# Shaping a nanobody against a fungal cupin domain

An arginine, flanked by leucines on a short strand, marks this site on the (S)-ureidoglycine aminohydrolase cupin domain-containing protein from Aspergillus niger. The binder is a nanobody, numbered sequentially along its chain rather than by antibody convention. All structures and effects on binding here are computed judgments of a predicted interface, not measurements.

Target: MTFQHYPQAQSKFEIPLRLGNNVYLGDVLSNHETNPGNPFSAGFFKQTKGEPLKDFVYKSDEMKIILEGEVIVTDAEGNKVTGKPGDVFFFPKGKPFTFDTPDYVLAFLVIQRPPLDALKK

Starting nanobody: QVQLVESGGGLVQPGGSLRLSCAASGFTFNDYLMNWYRQVPGQGLEWVTSILYGGSAGYADSVKGRFTVSRDNPKSTVSLQMNSLKPEDTGVYYCMAVTTRRGFELHWGQGTQVTVSS

Modelled complex:
């Protein structure tokens, strides 16, 4: 595991995974190879206008910063927050959240789990 | 233990057909959205198709009209029928299972090689 630099990742990283028709997720980096018992992964979340990502329940704590567009986050109690570029979120494990957007959103996240991309094993 | 095992890959001539299968075990299959991805060595993952819990499917533009995904929930399997195969369809095909119900989970299979060559 060496020092890594991903220039222009926001515009150049092709987010590989789909969660339905309008939600994209993928990790750029992880320390999993050297910390398999307690890894962190970091990557991008993208959502376009369409069906909300409803009642997403985290199994790991996640931090997220909004880079582009906006996201409407609804918690388990129905409270809604509109996230805009520069906004930072913490999503505790075990809690459901609904994600929606009027147009699109791109976010960078860090999450306490192994990387989702099994092809890097 | 969660497992996804792909099968049905092989060598086929351009214009030919293959049927891939993915057998799932160790989880409640009906709760998962199922996907097929492919990868050529040295390139990133390419999404091929998804099939939702109820059987509604989406396809990448490059495979639309040639590939058909289906699922058999009682047998815990998802299948990918690939017709009119082209050399650019060559790659390792991976089954991937996703759920957001009762907690986000994502699982990958080991992959099956598809080679389209004259």
């Amino acid at each position: 595991m060496t020092f890594q630099h991903y220039p222009q990742a926001q515009s150049k990283f092709e987010i590989p995974l789909r969660l339905g028709n309008n939600v994209y997720l993928g990790d750029v980096l992880s320390n999993h190879e050297t910390n398999p018992g307690n890894p962190f992964s970091a990557g991008f979340f993208k959502q376009t206008k369409g069906e909300p990502l409803k009642d997403f329940v985290y199994k790991s704590d996640e931090m997220k910063i909004i880079l582009e567009g906006e996201v409407i986050v609804t918690d388990a109690e129905g409270n809604k927050v509109t996230g805009k570029p520069g906004d930072v979120f913490f999503f505790p494990k075990g809690k459901p959240f609904t994600f929606d957007t009027p147009d699109y959103v791109l976010a960078f996240l860090v999450i306490q789990r192994p990387p989702l991309d099994a092809l890097k094993k | 233990q969660v497992q996804l095992v792909e099968s049905g890959g092989g060598l086929v001539q351009p214009g030919g057909s293959l049927r891939l299968s993915c057998a799932a075990s160790g989880f409640t299959f009906n709760d998962y959205l199922m996907n097929w991805y492919r990868q050529v060595p040295g390139q990133g993952l390419e999404w091929v198709t998804s099939i939702l819990y109820g059987g509604s499917a989406g396809y990448a533009d490059s495979v639309k009209g040639r590939f058909t995904v289906s699922r058999d929930n009682p047998k815990s399997t998802v299948s990918l029928q690939m017709n009119s195969l082209k050399p650019e369809d060559t790659g390792v095909y991976y089954c991937m299972a996703v759920t957001t119900r009762r907690g986000f989970e994502l699982h990958w299979g080991q992959g099956t090689q598809v080679t389209v060559s004259s």

In the starting model, the nanobody's framework Y37 hydrogen-bonds to the target backbone at P16 and R18, and its W47 lies against R18. From CDR3, F104 nestles among the target's L19, L25, F56 and L116, while E105 forms a salt bridge with target K59. Each trial makes replacements in the parent sequence, the best nanobody up to that point.

## 1. N35S/L106A

N35S/L106A comes out far behind in the prediction. In the parent, N35 of CDR1 only grazes target R18, and L106 of CDR3 rests against target L116. Both side chains shrink, and the variant cannot be placed reliably on the target. This trial alone cannot apportion the blame.

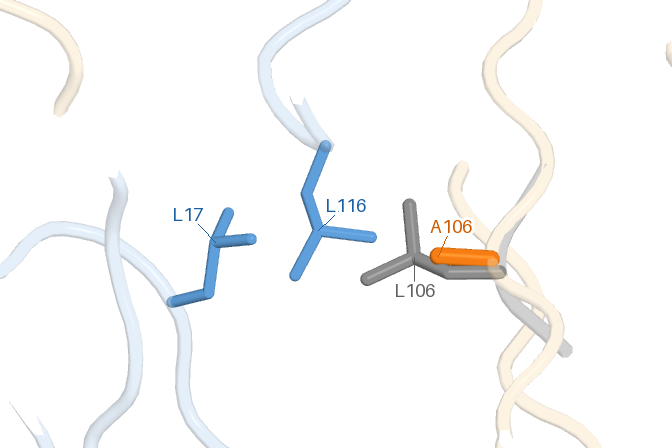
L106A near target L17 and L116, with the variant overlaid on the parent's pose, the old side chain gray, the new one orange and target residues blue. Dashes in these pictures mark polar contacts in a single prediction; the text follows the consensus of the predictions, so the two can differ.

## 2. L106A

With L106A alone, computed binding drops sharply, again without a trustworthy pose. This replacement is therefore enough to do the damage. Alanine is probably too short to cover the hydrophobic surface that leucine meets at target L116.

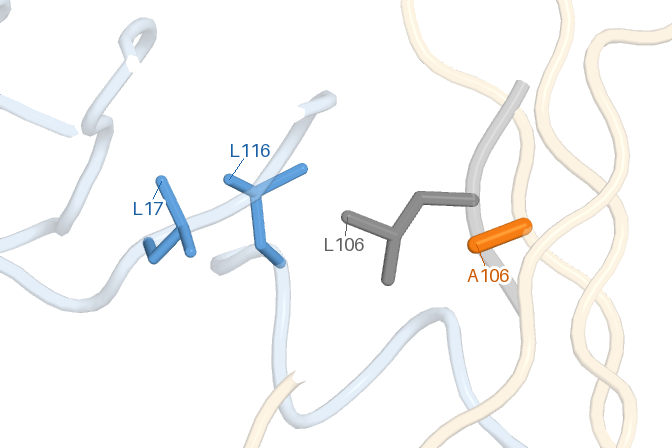
L106A beside target L17 and L116.

## 3. N35W/G103Y

N35W/G103Y is predicted to destabilize the complex severely. The parent's N35 skims target R18, and G103 in CDR3 skims V57 and K59. Large rings may crowd either spot, but with no dependable model of the complex, the culprit is unknown.

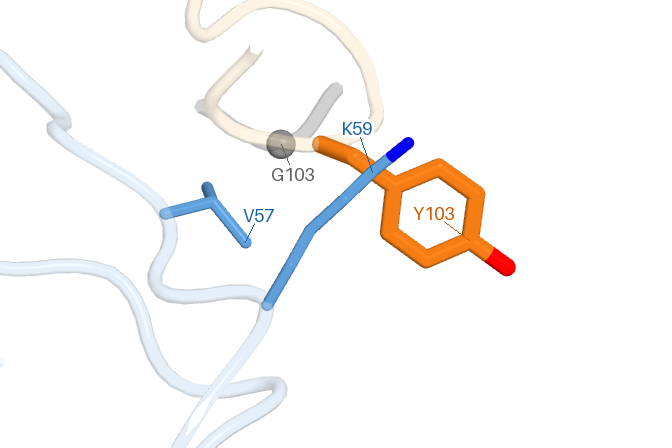
G103Y near target V57 and K59, overlaid on the parent's pose.

## 4. G58I

Computed binding goes up with G58I. The CDR2 glycine makes only a glancing contact with target N21, whereas isoleucine reaches R18. Arginine has a hydrocarbon stem beneath its charged tip, which plausibly suits a nonpolar neighbor. This variant becomes the parent sequence.

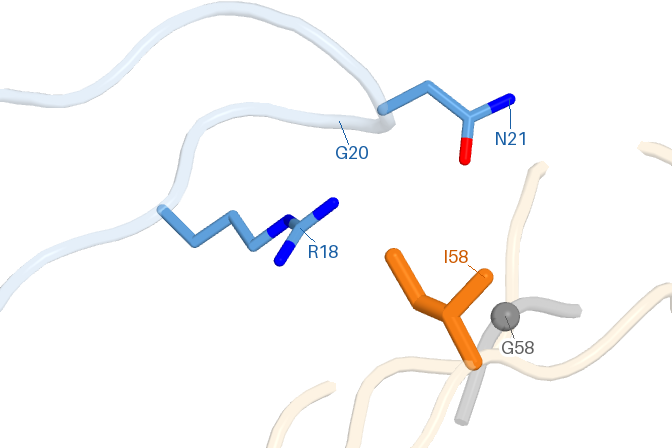
G58I with target R18, G20 and N21.

## 5. T100D

T100D falls far behind in the prediction. The CDR3 threonine sits against target L53 and F56, and the aspartate variant has no reliable placement. Losing a methyl group and putting a charge beside these nonpolar side chains are both likely costs.

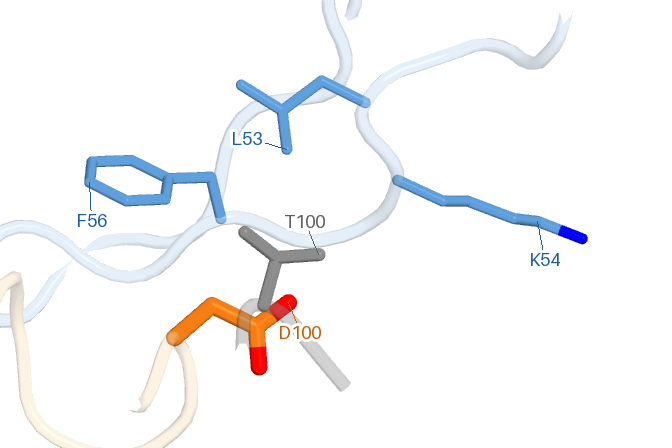
T100D with target L53, K54 and F56.

## 6. L106K

L106K sends computed binding steeply down and leaves the pose uncertain. In this parent, L106 only brushes target L17 and L116, so direct contact hardly explains the size of the loss. Since neither alanine nor lysine substitutes for it, leucine may also help hold CDR3 in shape.

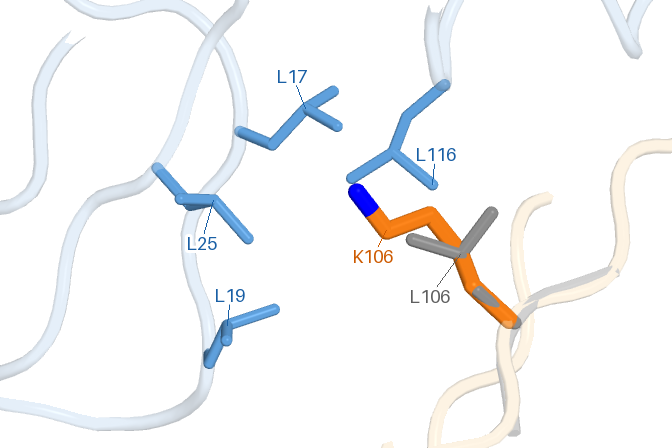
L106K near target L17, L19, L25 and L116, overlaid on the parent's pose.

## 7. N35H

N35H comes out behind in the prediction. Where asparagine scarcely meets target R18, histidine leans on it and hydrogen-bonds to its backbone. The nanobody's Y37 also gains contact with target P16, and F104 gains a backbone hydrogen bond to K59, but I58 loses its hold on R18. The larger ring may shift the interface unfavorably, though the contacts give no clear explanation.

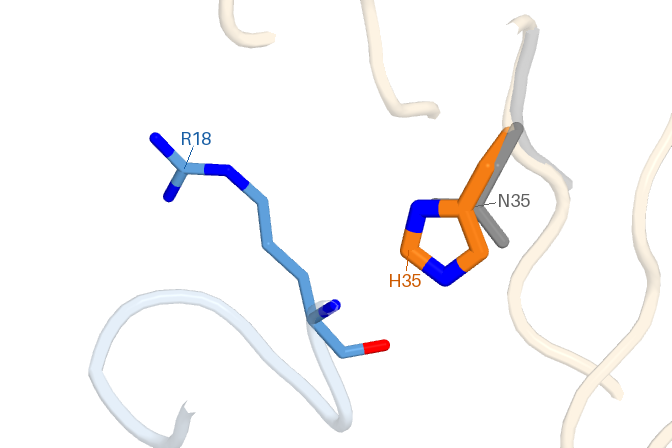
N35H next to target R18.

## 8. F104I

F104I is predicted to destabilize the complex. Phenylalanine touches target L19, F56 and L116 in this parent, while isoleucine keeps F56 and L116 but trades L19 for L25. The nanobody's T100 picks up L19, and its W108 moves its hydrogen bond from the backbone of target L116 to that of D117 and meets A118. A smaller, branched side chain seems to fill this hollow less well than the ring.

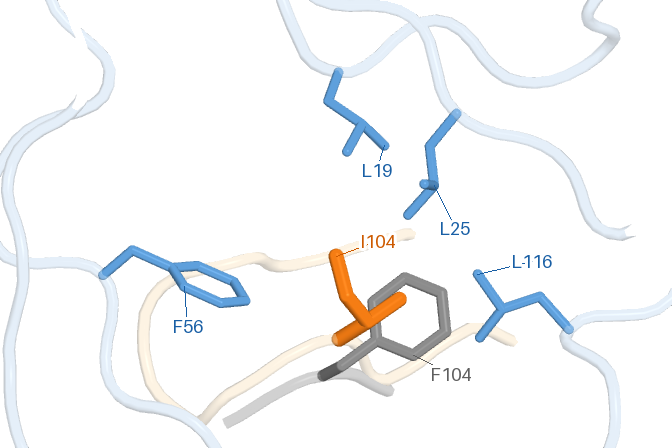
F104I among target L19, L25, F56 and L116, with the parent overlaid on the new pose.

## 9. V98Q

Computed binding goes far down with V98Q. The CDR3 valine lies against target L19, and the glutamine variant yields no credible pose. A longer side chain with a polar end is probably a poor partner for that leucine.

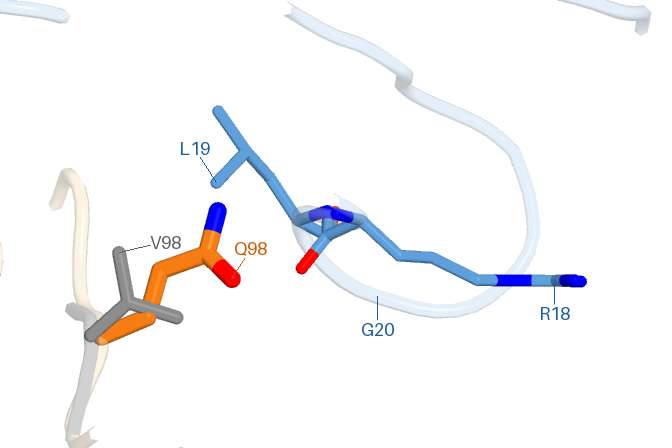
V98Q near target R18, L19 and G20, overlaid on the parent's pose.

## 10. I58T/G103V

I58T/G103V comes out ahead in the prediction. Threonine gives up isoleucine's contact with target R18 and just grazes N21. Valine, replacing a glycine that hardly reaches target V57, settles against V57 and K59. The nanobody's Y37 also gains contact with target P16, and T100 with L19. The added nonpolar surface at 103 is an attractive explanation, but neither replacement is isolated. Both pass into the parent sequence.

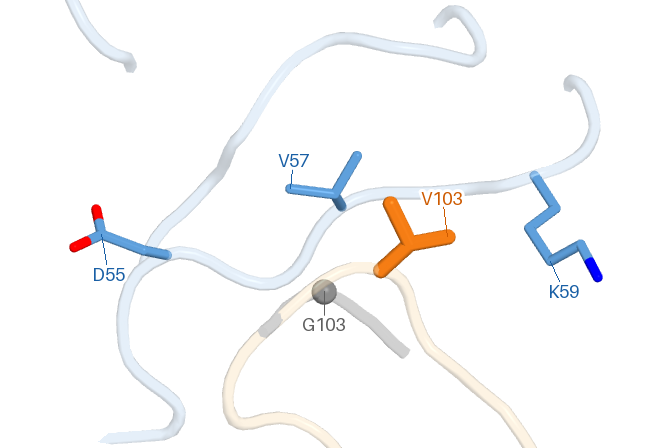
G103V with target D55, V57 and K59.

## 11. V98I

V98I is predicted to destabilize the complex greatly, and its pose is unresolved. Isoleucine keeps the nonpolar character of the valine facing target L19 and adds just one carbon. Taken with the glutamine result, this suggests a space with little room to spare.

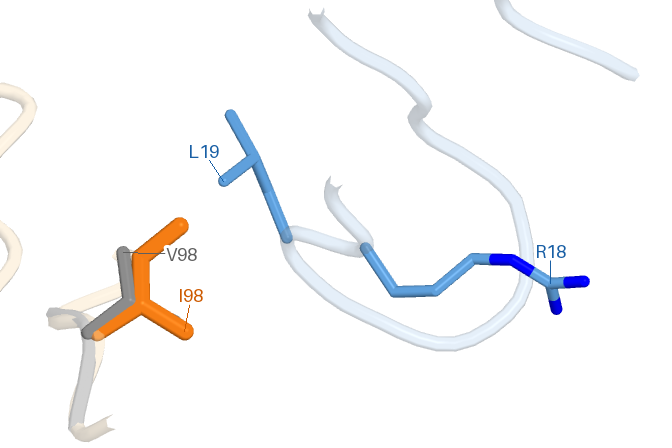
V98I near target R18 and L19, overlaid on the parent's pose.

## 12. L52N/F104T

For L52N/F104T, computed binding falls a long way, and no convincing pose emerges. The parent's L52, in CDR2, only skirts target G20 and N21. Its F104 lies among L19, F56 and L116 and shares a backbone hydrogen bond with V57. Given the isoleucine result at 104, losing the ring is the likelier cause, though L52N may contribute.

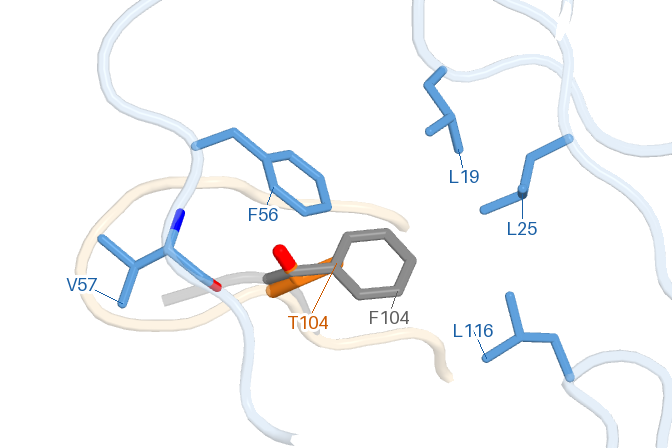
F104T near target L19, L25, F56, V57 and L116, overlaid on the parent's pose.

## 13. S50Y/T100S

S50Y/T100S ends up far behind in the prediction, with no dependable placement. S50 of CDR2 lightly touches target R18 in the parent, while T100 contacts L19, L53 and F56. Tyrosine could crowd the arginine, and serine lacks threonine's methyl group, so either replacement could be responsible.

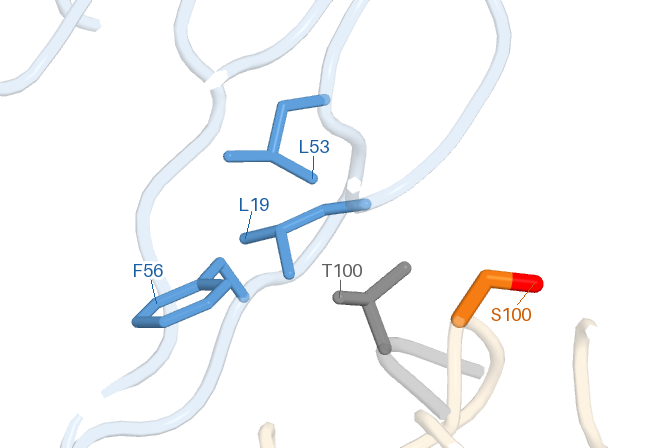
T100S near target L19, L53 and F56, overlaid on the parent's pose.

## 14. L33F/L52E

L33F/L52E is predicted to stabilize the complex. In CDR1, leucine covers target L19 and G20, while phenylalanine spans the whole stretch from R18 to N21. At 52, glutamate turns a marginal touch into close contact and a hydrogen bond with target N21. The nanobody's N35 also gains a hydrogen bond to the R18 backbone. A flat ring suits the backbone exposed at a glycine, and a carboxylate suits an asparagine amide, but the credit cannot be divided. Both replacements join the parent sequence.

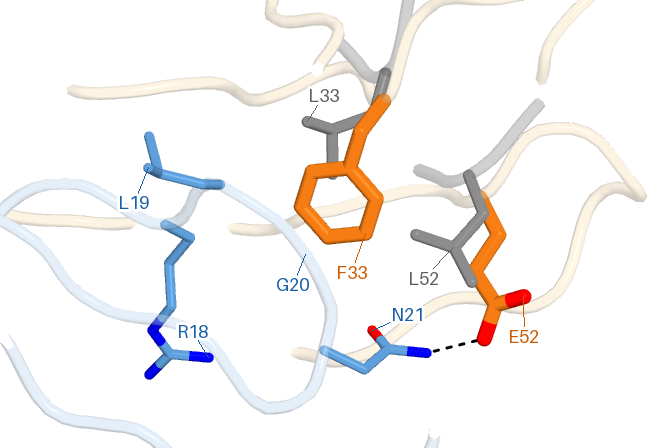
L33F/L52E along target R18, L19, G20 and N21.

## 15. Y53K/V103G

Computed binding goes down with Y53K/V103G. Nanobody position 53, in CDR2, makes no lasting target contact as either tyrosine or lysine. Returning 103 to glycine exchanges valine's packing against target V57 and K59 for faint contacts with D55 and V57. That fits a useful role for valine, although an indirect effect of Y53K remains possible.

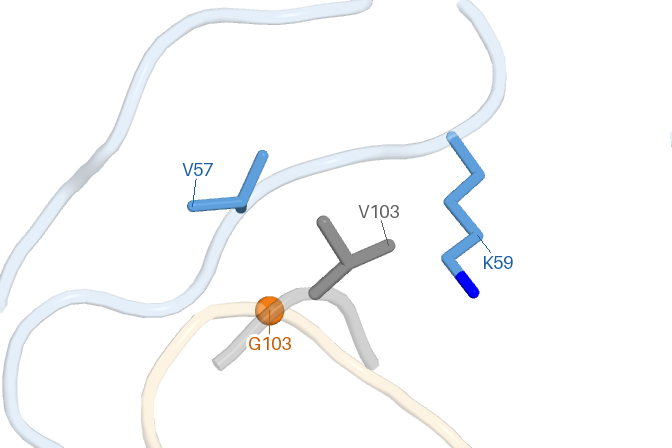
V103G beside target V57 and K59.

## 16. V98A/R102Y

V98A/R102Y comes out well behind in the prediction. Alanine still reaches target L19, and tyrosine at 102 in CDR3 grazes D55 and V57 as arginine does, with a light touch on K54 besides. However, the nanobody loses the hydrogen bond from N35 to the target's R18 backbone and the backbone bond between F104 and target V57. Either replacement might loosen the fit along these strands.

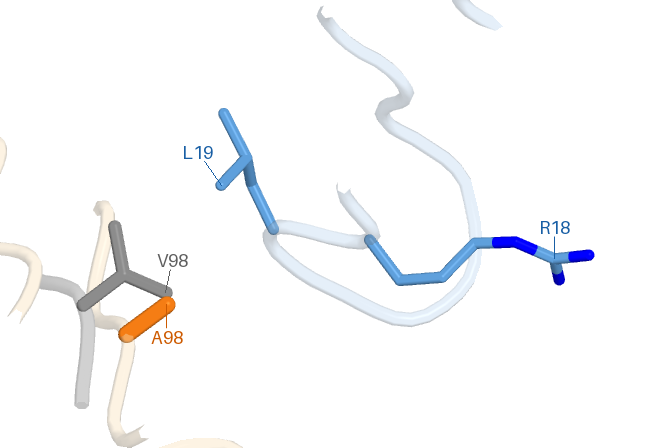
V98A beside target R18 and L19.

## 17. N35S/F104M

N35S/F104M lowers computed binding. Serine has no persistent target contact, so asparagine's hydrogen bond to the R18 backbone is gone. Methionine still meets target L19, F56 and L116, but the backbone bond to V57 disappears. The nanobody's Y37 also stops packing against target P16, and M96 against L17. Both a shorter polar group and a more flexible hydrophobic one could contribute.

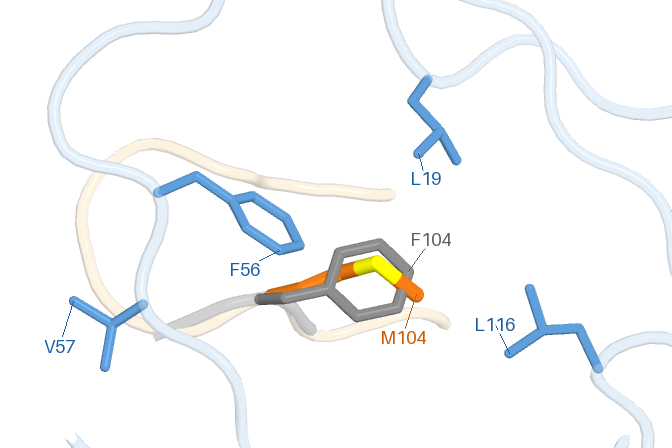
F104M among target L19, F56, V57 and L116.

## What this target wants from a binder

The best design is the one from trial 14. It differs from the start by L33F/L52E/G58T/G103V, comes out far ahead of it in the prediction, and has a confidently modelled interface.

Final nanobody: QVQLVESGGGLVQPGGSLRLSCAASGFTFNDYFMNWYRQVPGQGLEWVTSIEYGGSATYADSVKGRFTVSRDNPKSTVSLQMNSLKPEDTGVYYCMAVTTRRVFELHWGQGTQVTVSS

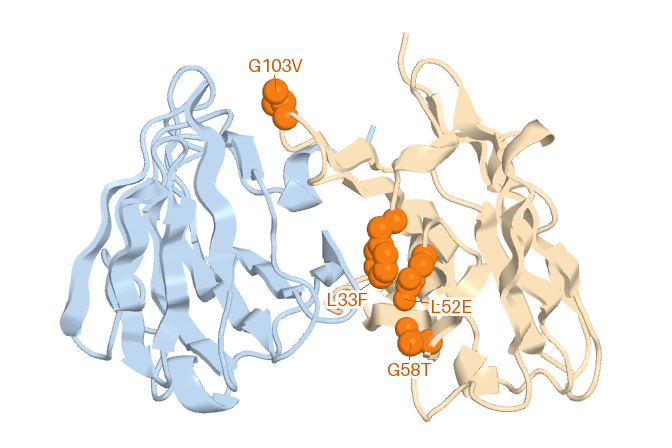
The final complex, with the target pale blue, the nanobody pale orange and side chains that differ from the start as orange spheres.

The predictions favor a nanobody that covers the target from P16 to N21, with nonpolar side chains against the leucines and hydrogen bonds to the backbone. Binder N35 and Y37 supply those bonds, while W47 lies against target R18 and M96 against L17. An aromatic ring at 33 together with glutamate at 52 extends the contact to N21. Position 58 can be polar, at least when threonine accompanies valine at 103.

In CDR3, the predictions favor phenylalanine at 104 among target L19, F56 and L116, with its backbone bonded to V57. Around it they prefer compact, branched side chains: valine at 98 against L19, threonine at 100 against L53 and F56, and valine at 103 against V57 and K59. Leucine is favored at 106 despite its modest contact. The binder's E105 salt bridge to K59 and its W108 contacts with L17, L116 and L119 complete the modelled interface, though no trial tests either residue.

The predictions argue against charge at 100 or 106, trimming 106 to alanine, lengthening 98, enlarging 35 and removing the ring at 104. Even a conservative replacement can be costly here, and new contacts alone do not guarantee better computed binding.